# Design review: a nanobody against signal peptidase I

The binder covers a largely hydrophobic patch on signal peptidase I from Candidatus Wildermuthbacteria. Aromatic and aliphatic side chains project from the target's strands, bordered by a loop carrying lysine, arginine and proline. Every structure and outcome here is computed, with no measured affinity behind it.

Target sequence: MFSYFLVKEQSMEPFCREGDFVVINRMSYLFSRPKVGQLVVLKDPRDPSRHIIKRIVALKDSFVWVEGDNKERSTDSRDFGWVSVKALLGQAKVVKRPSR

Starting nanobody: QVKLEESGGGLVQAGGSLRLSCAASGRTSSLDLMGWFRQTPGKERELVAAIIRSNGETHYADSVKGRFTISRDNAKSTVYLQMNSLKPEDTAVYYCAALDPYYYLLYWGPGTQVTVSS

Predicted structure:
Amino acid sequence: MFSYFLVKEQSMEPFCREGDFVVINRMSYLFSRPKVGQLVVLKDPRDPSRHIIKRIVALKDSFVWVEGDNKERSTDSRDFGWVSVKALLGQAKVVKRPSR
Amino acid sequence: QVKLEESGGGLVQAGGSLRLSCAASGRTSSLDLMGWFRQTPGKERELVAAIIRSNGETHYADSVKGRFTISRDNAKSTVYLQMNSLKPEDTAVYYCAALDPYYYLLYWGPGTQVTVSS
Repeated sequence: MFSYFLVKEQSMEPFCREGDFVVINRMSYLFSRPKVGQLVVLKDPRDPSRHIIKRIVALKDSFVWVEGDNKERSTDSRDFGWVSVKALLGQAKVVKRPSR
Repeated sequence: QVKLEESGGGLVQAGGSLRLSCAASGRTSSLDLMGWFRQTPGKERELVAAIIRSNGETHYADSVKGRFTISRDNAKSTVYLQMNSLKPEDTAVYYCAALDPYYYLLYWGPGTQVTVSS
């Protein structure tokens, strides 16, 4: 089971850019625990109608600490704290477009 | 393993219409996200439209919303782009793309030229 998101924000630049697609494996955490360094899509804790893409930086029990790779332009755990693993949609991978 | 082949491009007057087709052959059963990108010289390929074959969900670039419609025929492993109300700025090479989500592989067709004259 997969979900697909079009990147519309800058919080993960330069890793992925606006206009890239990300593929989410919705089964990622059924049988495996989250790991530091994984790219994830999650519900925005401040606005659950939105999804955001971040990187797992730390783990604690059933919680993750997430940050955007573009630290200056990311609203993340530094602003809203620890996030429940249940809020993760799954592990994401970026579909790279050919460069010019 | 997978081959994409576009058709339907050409020269058309502004305000006209074209229908692009992209047929996938080979190991097509796992291809899910399919769609169209376009490119002008010196620029990156930009998304035009995409469809998720498994559920029919569509995505469009803002510049084509209301004018272009993407559709699918899963029995033929084919997607279509109906392009209406064409503008000179729609002139580009249009590339079909297809994603195998199990291997994170993005396949591309050779491209088809669309030229919209004023």

Numbering is sequential along each chain and follows no antibody scheme. Initially, the binder's CDR1 and CDR2 meet target Y4 and F21, while CDR3 spans target F2, Y4, V23, K93 and V95. Each step applies script-chosen swaps to the parent, the best design so far. Target residues are always marked as such; all others belong to the binder.

## The CDR loops over the target's strands

Step 1, Y104->R + L106->I, gives a poorer predicted binder. In the parent, Y104 lies against target V23 and K93, and L106 meets target V95. The variant cannot be placed reliably, so its contacts offer no explanation, and the starting design remains the parent.

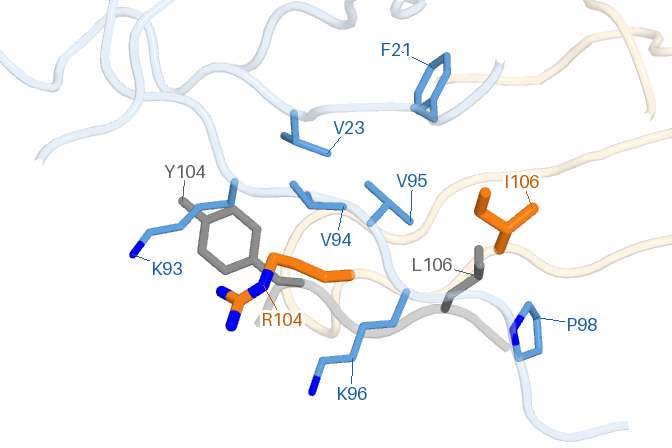
Y104->R + L106->I near target V23, K93 and V95, with old side chains gray, new ones orange and target residues blue. The close-ups each come from a single predicted structure, whose polar contacts are dashed; a bond that most other predictions lack is treated as absent in the text.

In step 2, D32->Y + Y102->W underperforms in silico. The parent's D32 hydrogen-bonds to target Y4, and Y102 rests on target F2. Larger rings may fit these places badly, though the model settles on no arrangement that could confirm it.

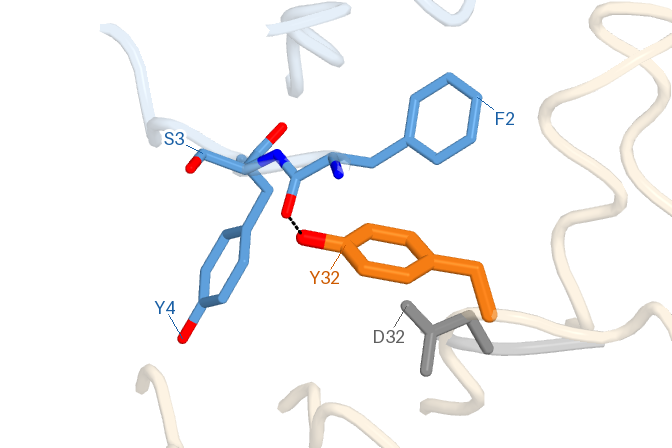
D32->Y beside target F2, S3 and Y4.

Step 3, D32->T + L33->G + L99->K, is predicted to impair binding severely. Between them, the two leucines cover target Y4, F21, V23 and V95. The new geometry is uncertain, but removing one side chain and putting a charge on the other plausibly spoils this hydrophobic center.

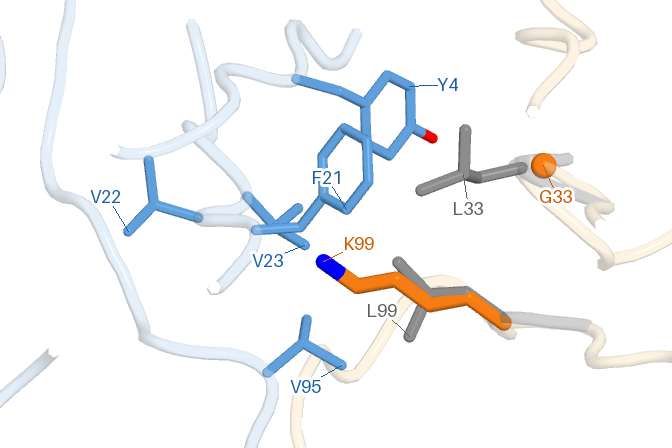
L99->K + L33->G, overlaid on the parent's pose, near target Y4, F21, V23 and V95.

With D32->N + P101->S + Y102->R, step 4 is far less likely to bind, by the model. P101 normally touches target F2 and Y4, with Y102 also against target F2. Polar replacements probably suit those rings poorly, although no dependable complex emerges.

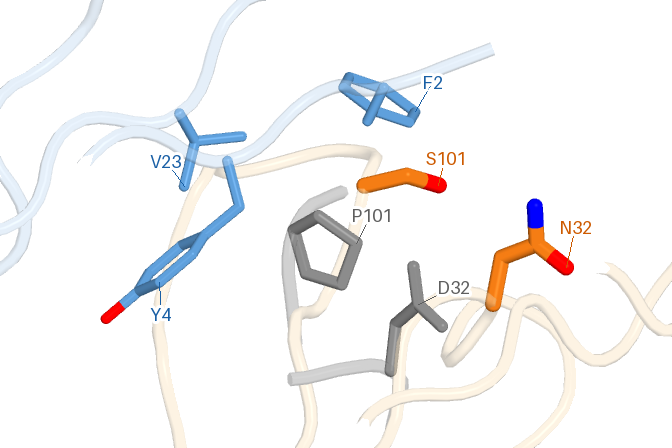
P101->S + D32->N near target F2, Y4 and V23.

## Around target F21 and V95

Step 5, L33->Y + L106->I, is predicted to improve binding and becomes the parent. Y33 keeps the contacts with target Y4 and F21, while I106 reaches target F21 as well as V95. The binder shifts, bringing F37 and L99 onto target F21 and Y104 onto target V95. The framework gives up a salt bridge from E44 to target R17 and some packing against target R97 and P98. Fuller burial of the hydrophobic patch seems to outweigh those losses, but neither swap can be credited alone.

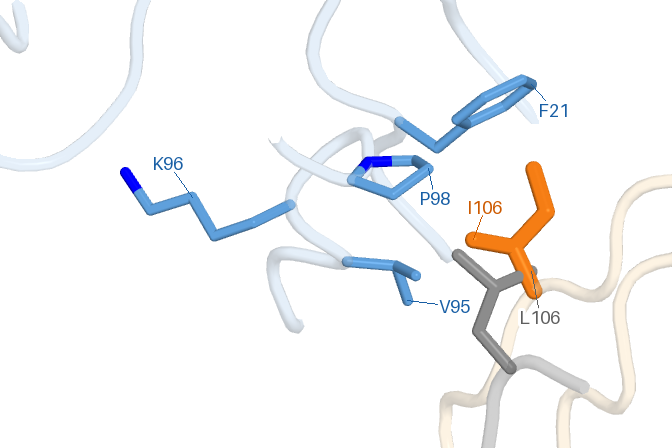
L106->I among target F21, V95, K96 and P98.

Step 6 combines D32->P + Y104->F + I106->L and yields a much poorer predicted binder, with no trustworthy placement. Proline cannot reproduce the hydrogen bond from D32 to target Y4, and the other swaps alter side chains that both touch target V95. Any of these could contribute.

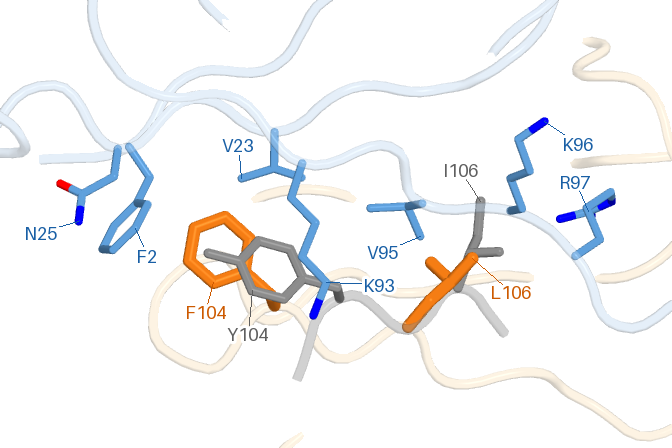
Y104->F + I106->L near target V23, K93, V95 and K96.

D32->E + Y102->F + I106->A, in step 7, is predicted to bind far more weakly. Its contacts are unresolved. Alanine is probably too short to bridge target F21 and V95 as I106 does, and glutamate may misplace the acid that meets target Y4.

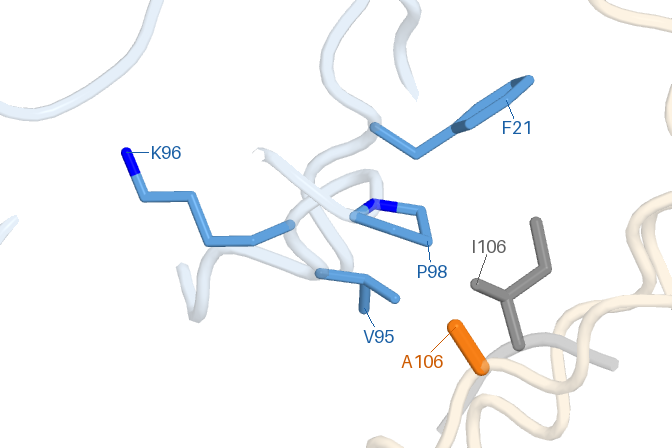
I106->A beside target F21 and V95.

Step 8, D32->T + I106->M, underperforms badly in silico and again lacks a reliable structure. Methionine is still hydrophobic, so the cause may be its different shape against target F21 and V95, the loss of aspartate beside target Y4, or both.

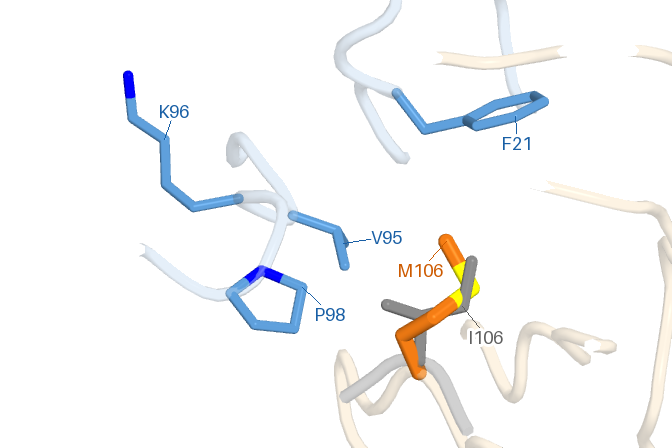
I106->M near target F21, V95 and P98.

In step 9, Y33->F + L99->I makes a better predicted binder, and both swaps carry forward. F33 still meets target Y4 and F21, so these contacts need no hydroxyl. I99 keeps the same two partners but lets go of target V23 and V95. Meanwhile, the backbones of Y104 and I106 form hydrogen bonds with the backbone of target K96. This pairing may anchor CDR3 well enough to offset the contacts lost from L47 to target L6, I106 to target F21 and W108 to target P98.

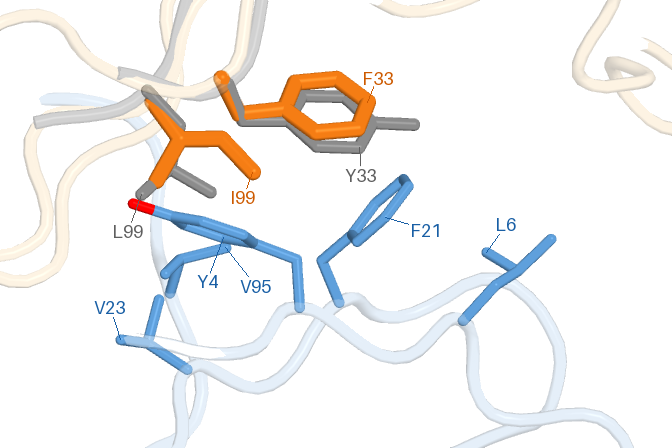
L99->I + Y33->F among target Y4, F21, V23 and V95.

## CDR3 from target F2 to P98

Step 10, P101->L + Y104->F, is predicted to impair binding. L101 adds a contact with target V23, and F104 keeps its backbone bond while leaving target V95. Despite some gains nearby, Y102 loses target F2 and F33 loses target F21. Proline may help by holding the loop in a shape that positions its neighbor.

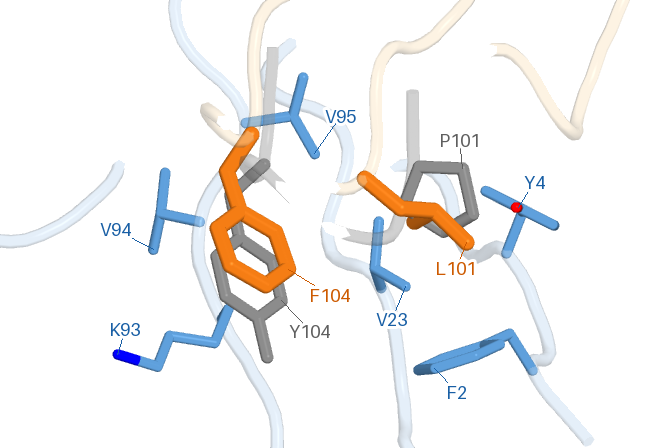
Y104->F + P101->L near target F2, Y4, V23 and K93.

After F33->I + P101->S + Y102->R in step 11, the nanobody is much less likely to bind, by the model. The swaps remove rings that cover target F2, Y4 and F21. Poorer coverage is a reasonable guess, since the variant's position remains uncertain.

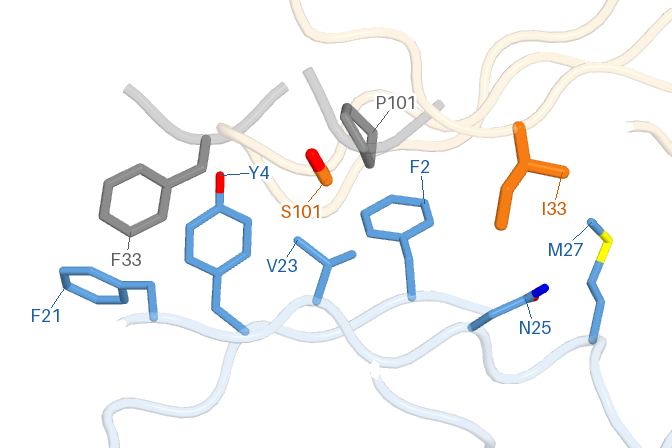
P101->S + F33->I near target F2, Y4 and F21.

Step 12, I52->M + P101->Y, is predicted to bind more weakly. M52 preserves the contact with target Y4, whereas Y101 leaves that residue and touches only target F2. Y102 again loses target F2, consistent with a role for proline in positioning it.

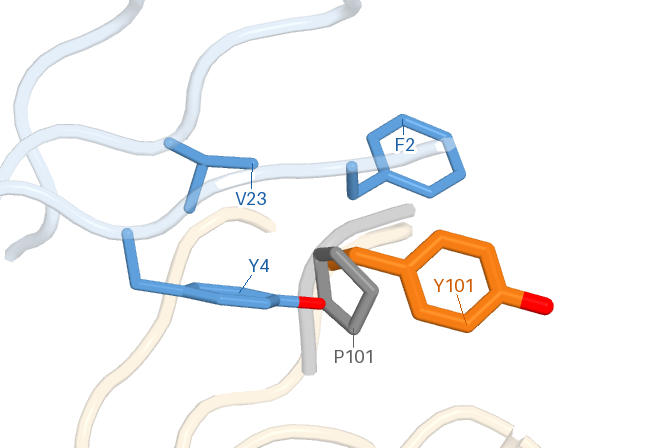
P101->Y beside target F2, Y4 and V23.

Y102->K + I106->G + Y107->M makes step 13 a far poorer predicted binder. In the parent, Y102 meets target F2, I106 lies along target V95 to R97, and Y107 covers target P98. No clear binding mode emerges, but glycine removes a packing side chain and may loosen the backbone paired with target K96.

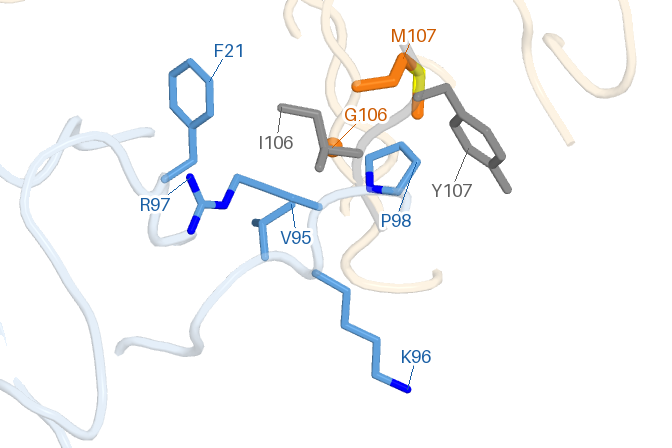
I106->G + Y107->M along target V95, K96, R97 and P98.

In step 14, I52->L + P101->V + L105->S underperforms by a wide margin in silico. L52 and V101 retain their predecessors' partners, but S105 gives up target P98 and only grazes target V95. I106 loses its backbone bond to target K96, and Y102 leaves target F2. Both ends of the CDR3 contact surface appear to suffer, and the step 9 design remains the parent.

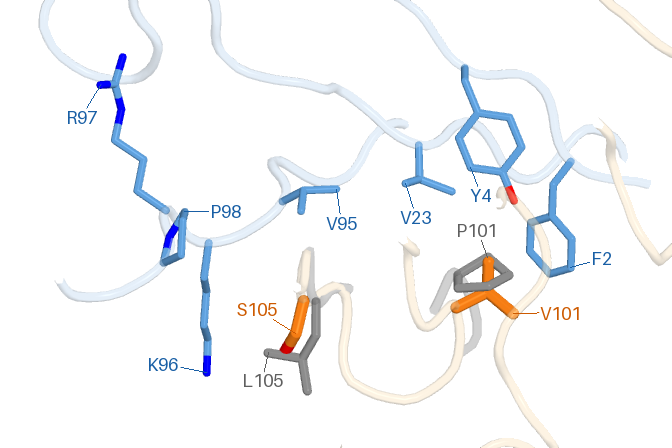
P101->V + L105->S near target F2, Y4, V95 and P98.

## Target K93 and the neighboring hydrophobic patch

Step 15, S29->F + F33->Y + Y104->R, outperforms the parent in silico and replaces it. Position 29 makes no lasting target contact before or after, and Y33 retains target Y4 and F21. R104 keeps the backbone bond to target K96 but leaves target V23 and V95, while I99 regains target V95 and I106 regains target F21. That repacking may explain the gain. The arginine's own contacts do not, since it lies against the similarly charged target K93.

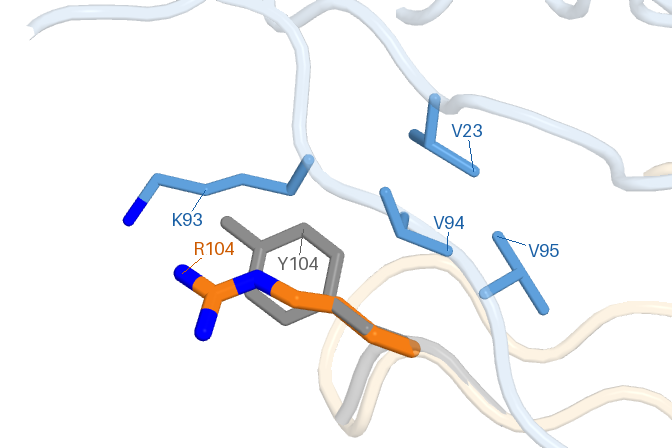
Y104->R beside target V23, K93, V94 and V95.

Step 16, I99->F + Y102->N + I106->L, is predicted to impair binding sharply. Both parental isoleucines touch target F21 and V95, and Y102 covers target F2. Altered shapes in the center or the missing tyrosine ring could be responsible; the modelled complex is too uncertain to say.

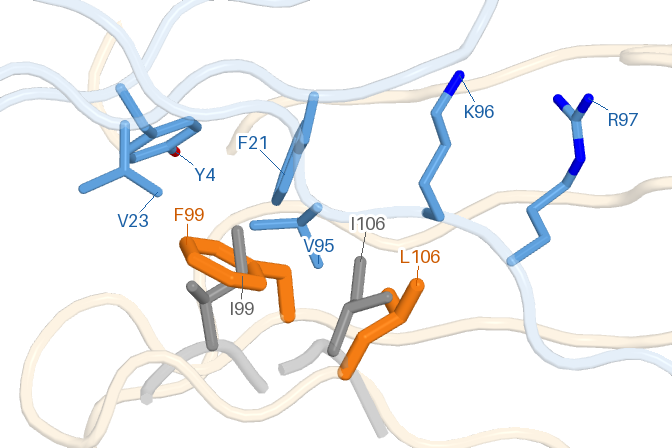
I106->L + I99->F near target Y4, F21 and V95.

With I52->A + R104->Y, step 17 is predicted to bind much more weakly. A52 no longer holds contact with target Y4. Y104 touches target K93 and V95, keeps the backbone bond and removes the like-charge pairing. Because tyrosine serves here in earlier parents, the shortened residue 52 is the likelier cause, though it is not tested alone.

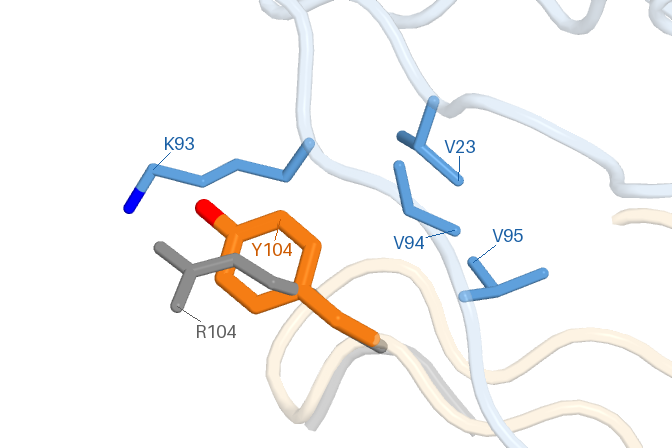
R104->Y near target V23, K93 and V95.

Step 18, Y33->R + I99->Y, is far less likely to bind, by the model. Both original residues meet target Y4 and F21. A charge and a bulkier ring probably disrupt that cluster, although there is no reliable structure to show how.

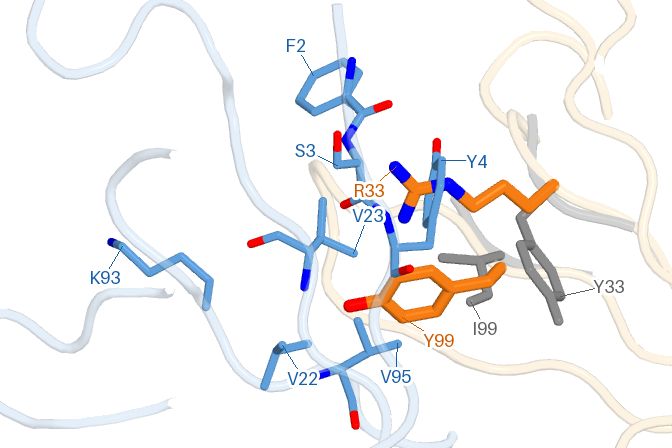
I99->Y + Y33->R, overlaid on the parent's pose, near target F2, Y4, V23 and V95.

## The whole interface

The best design comes from step 15 and is a far better predicted binder than the start, although its modelled interface is only moderately confident. It carries S29->F + L33->Y + L99->I + Y104->R + L106->I.

Final nanobody: QVKLEESGGGLVQAGGSLRLSCAASGRTFSLDYMGWFRQTPGKERELVAAIIRSNGETHYADSVKGRFTISRDNAKSTVYLQMNSLKPEDTAVYYCAAIDPYYRLIYWGPGTQVTVSS

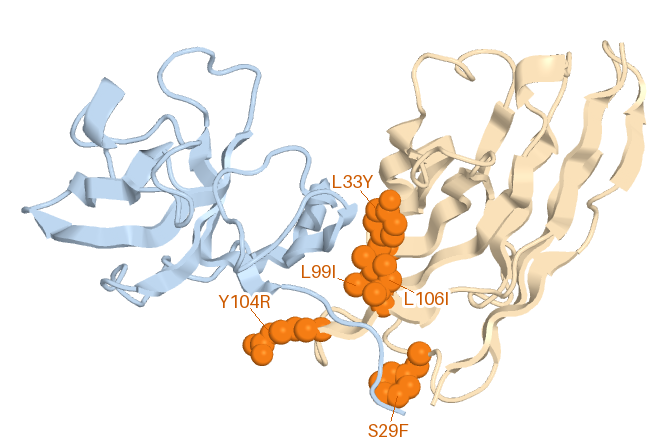
The final complex, with the target pale blue, the binder pale orange and side chains that differ from the start as orange spheres.

The predictions favor close hydrophobic coverage of target Y4, F21 and V95: tyrosine or phenylalanine at 33, isoleucine at 99 and 106, and a side chain at 52, such as isoleucine, long enough to reach target Y4. They also favor CDR3 backbone pairing with target K96, with L105 and Y107 against target P98. Position 104 supports that pairing as either tyrosine or arginine.

D32 is worth keeping for its hydrogen bond to target Y4, as are P101 and Y102 over target F2. Every variant that changes one of them underperforms in silico, though always alongside other swaps, so these preferences are inferences. On the same evidence, the predictions favor avoiding positive charge at 33, 99 and 102, large rings at 99, and very small side chains at 33, 52, 105 and 106.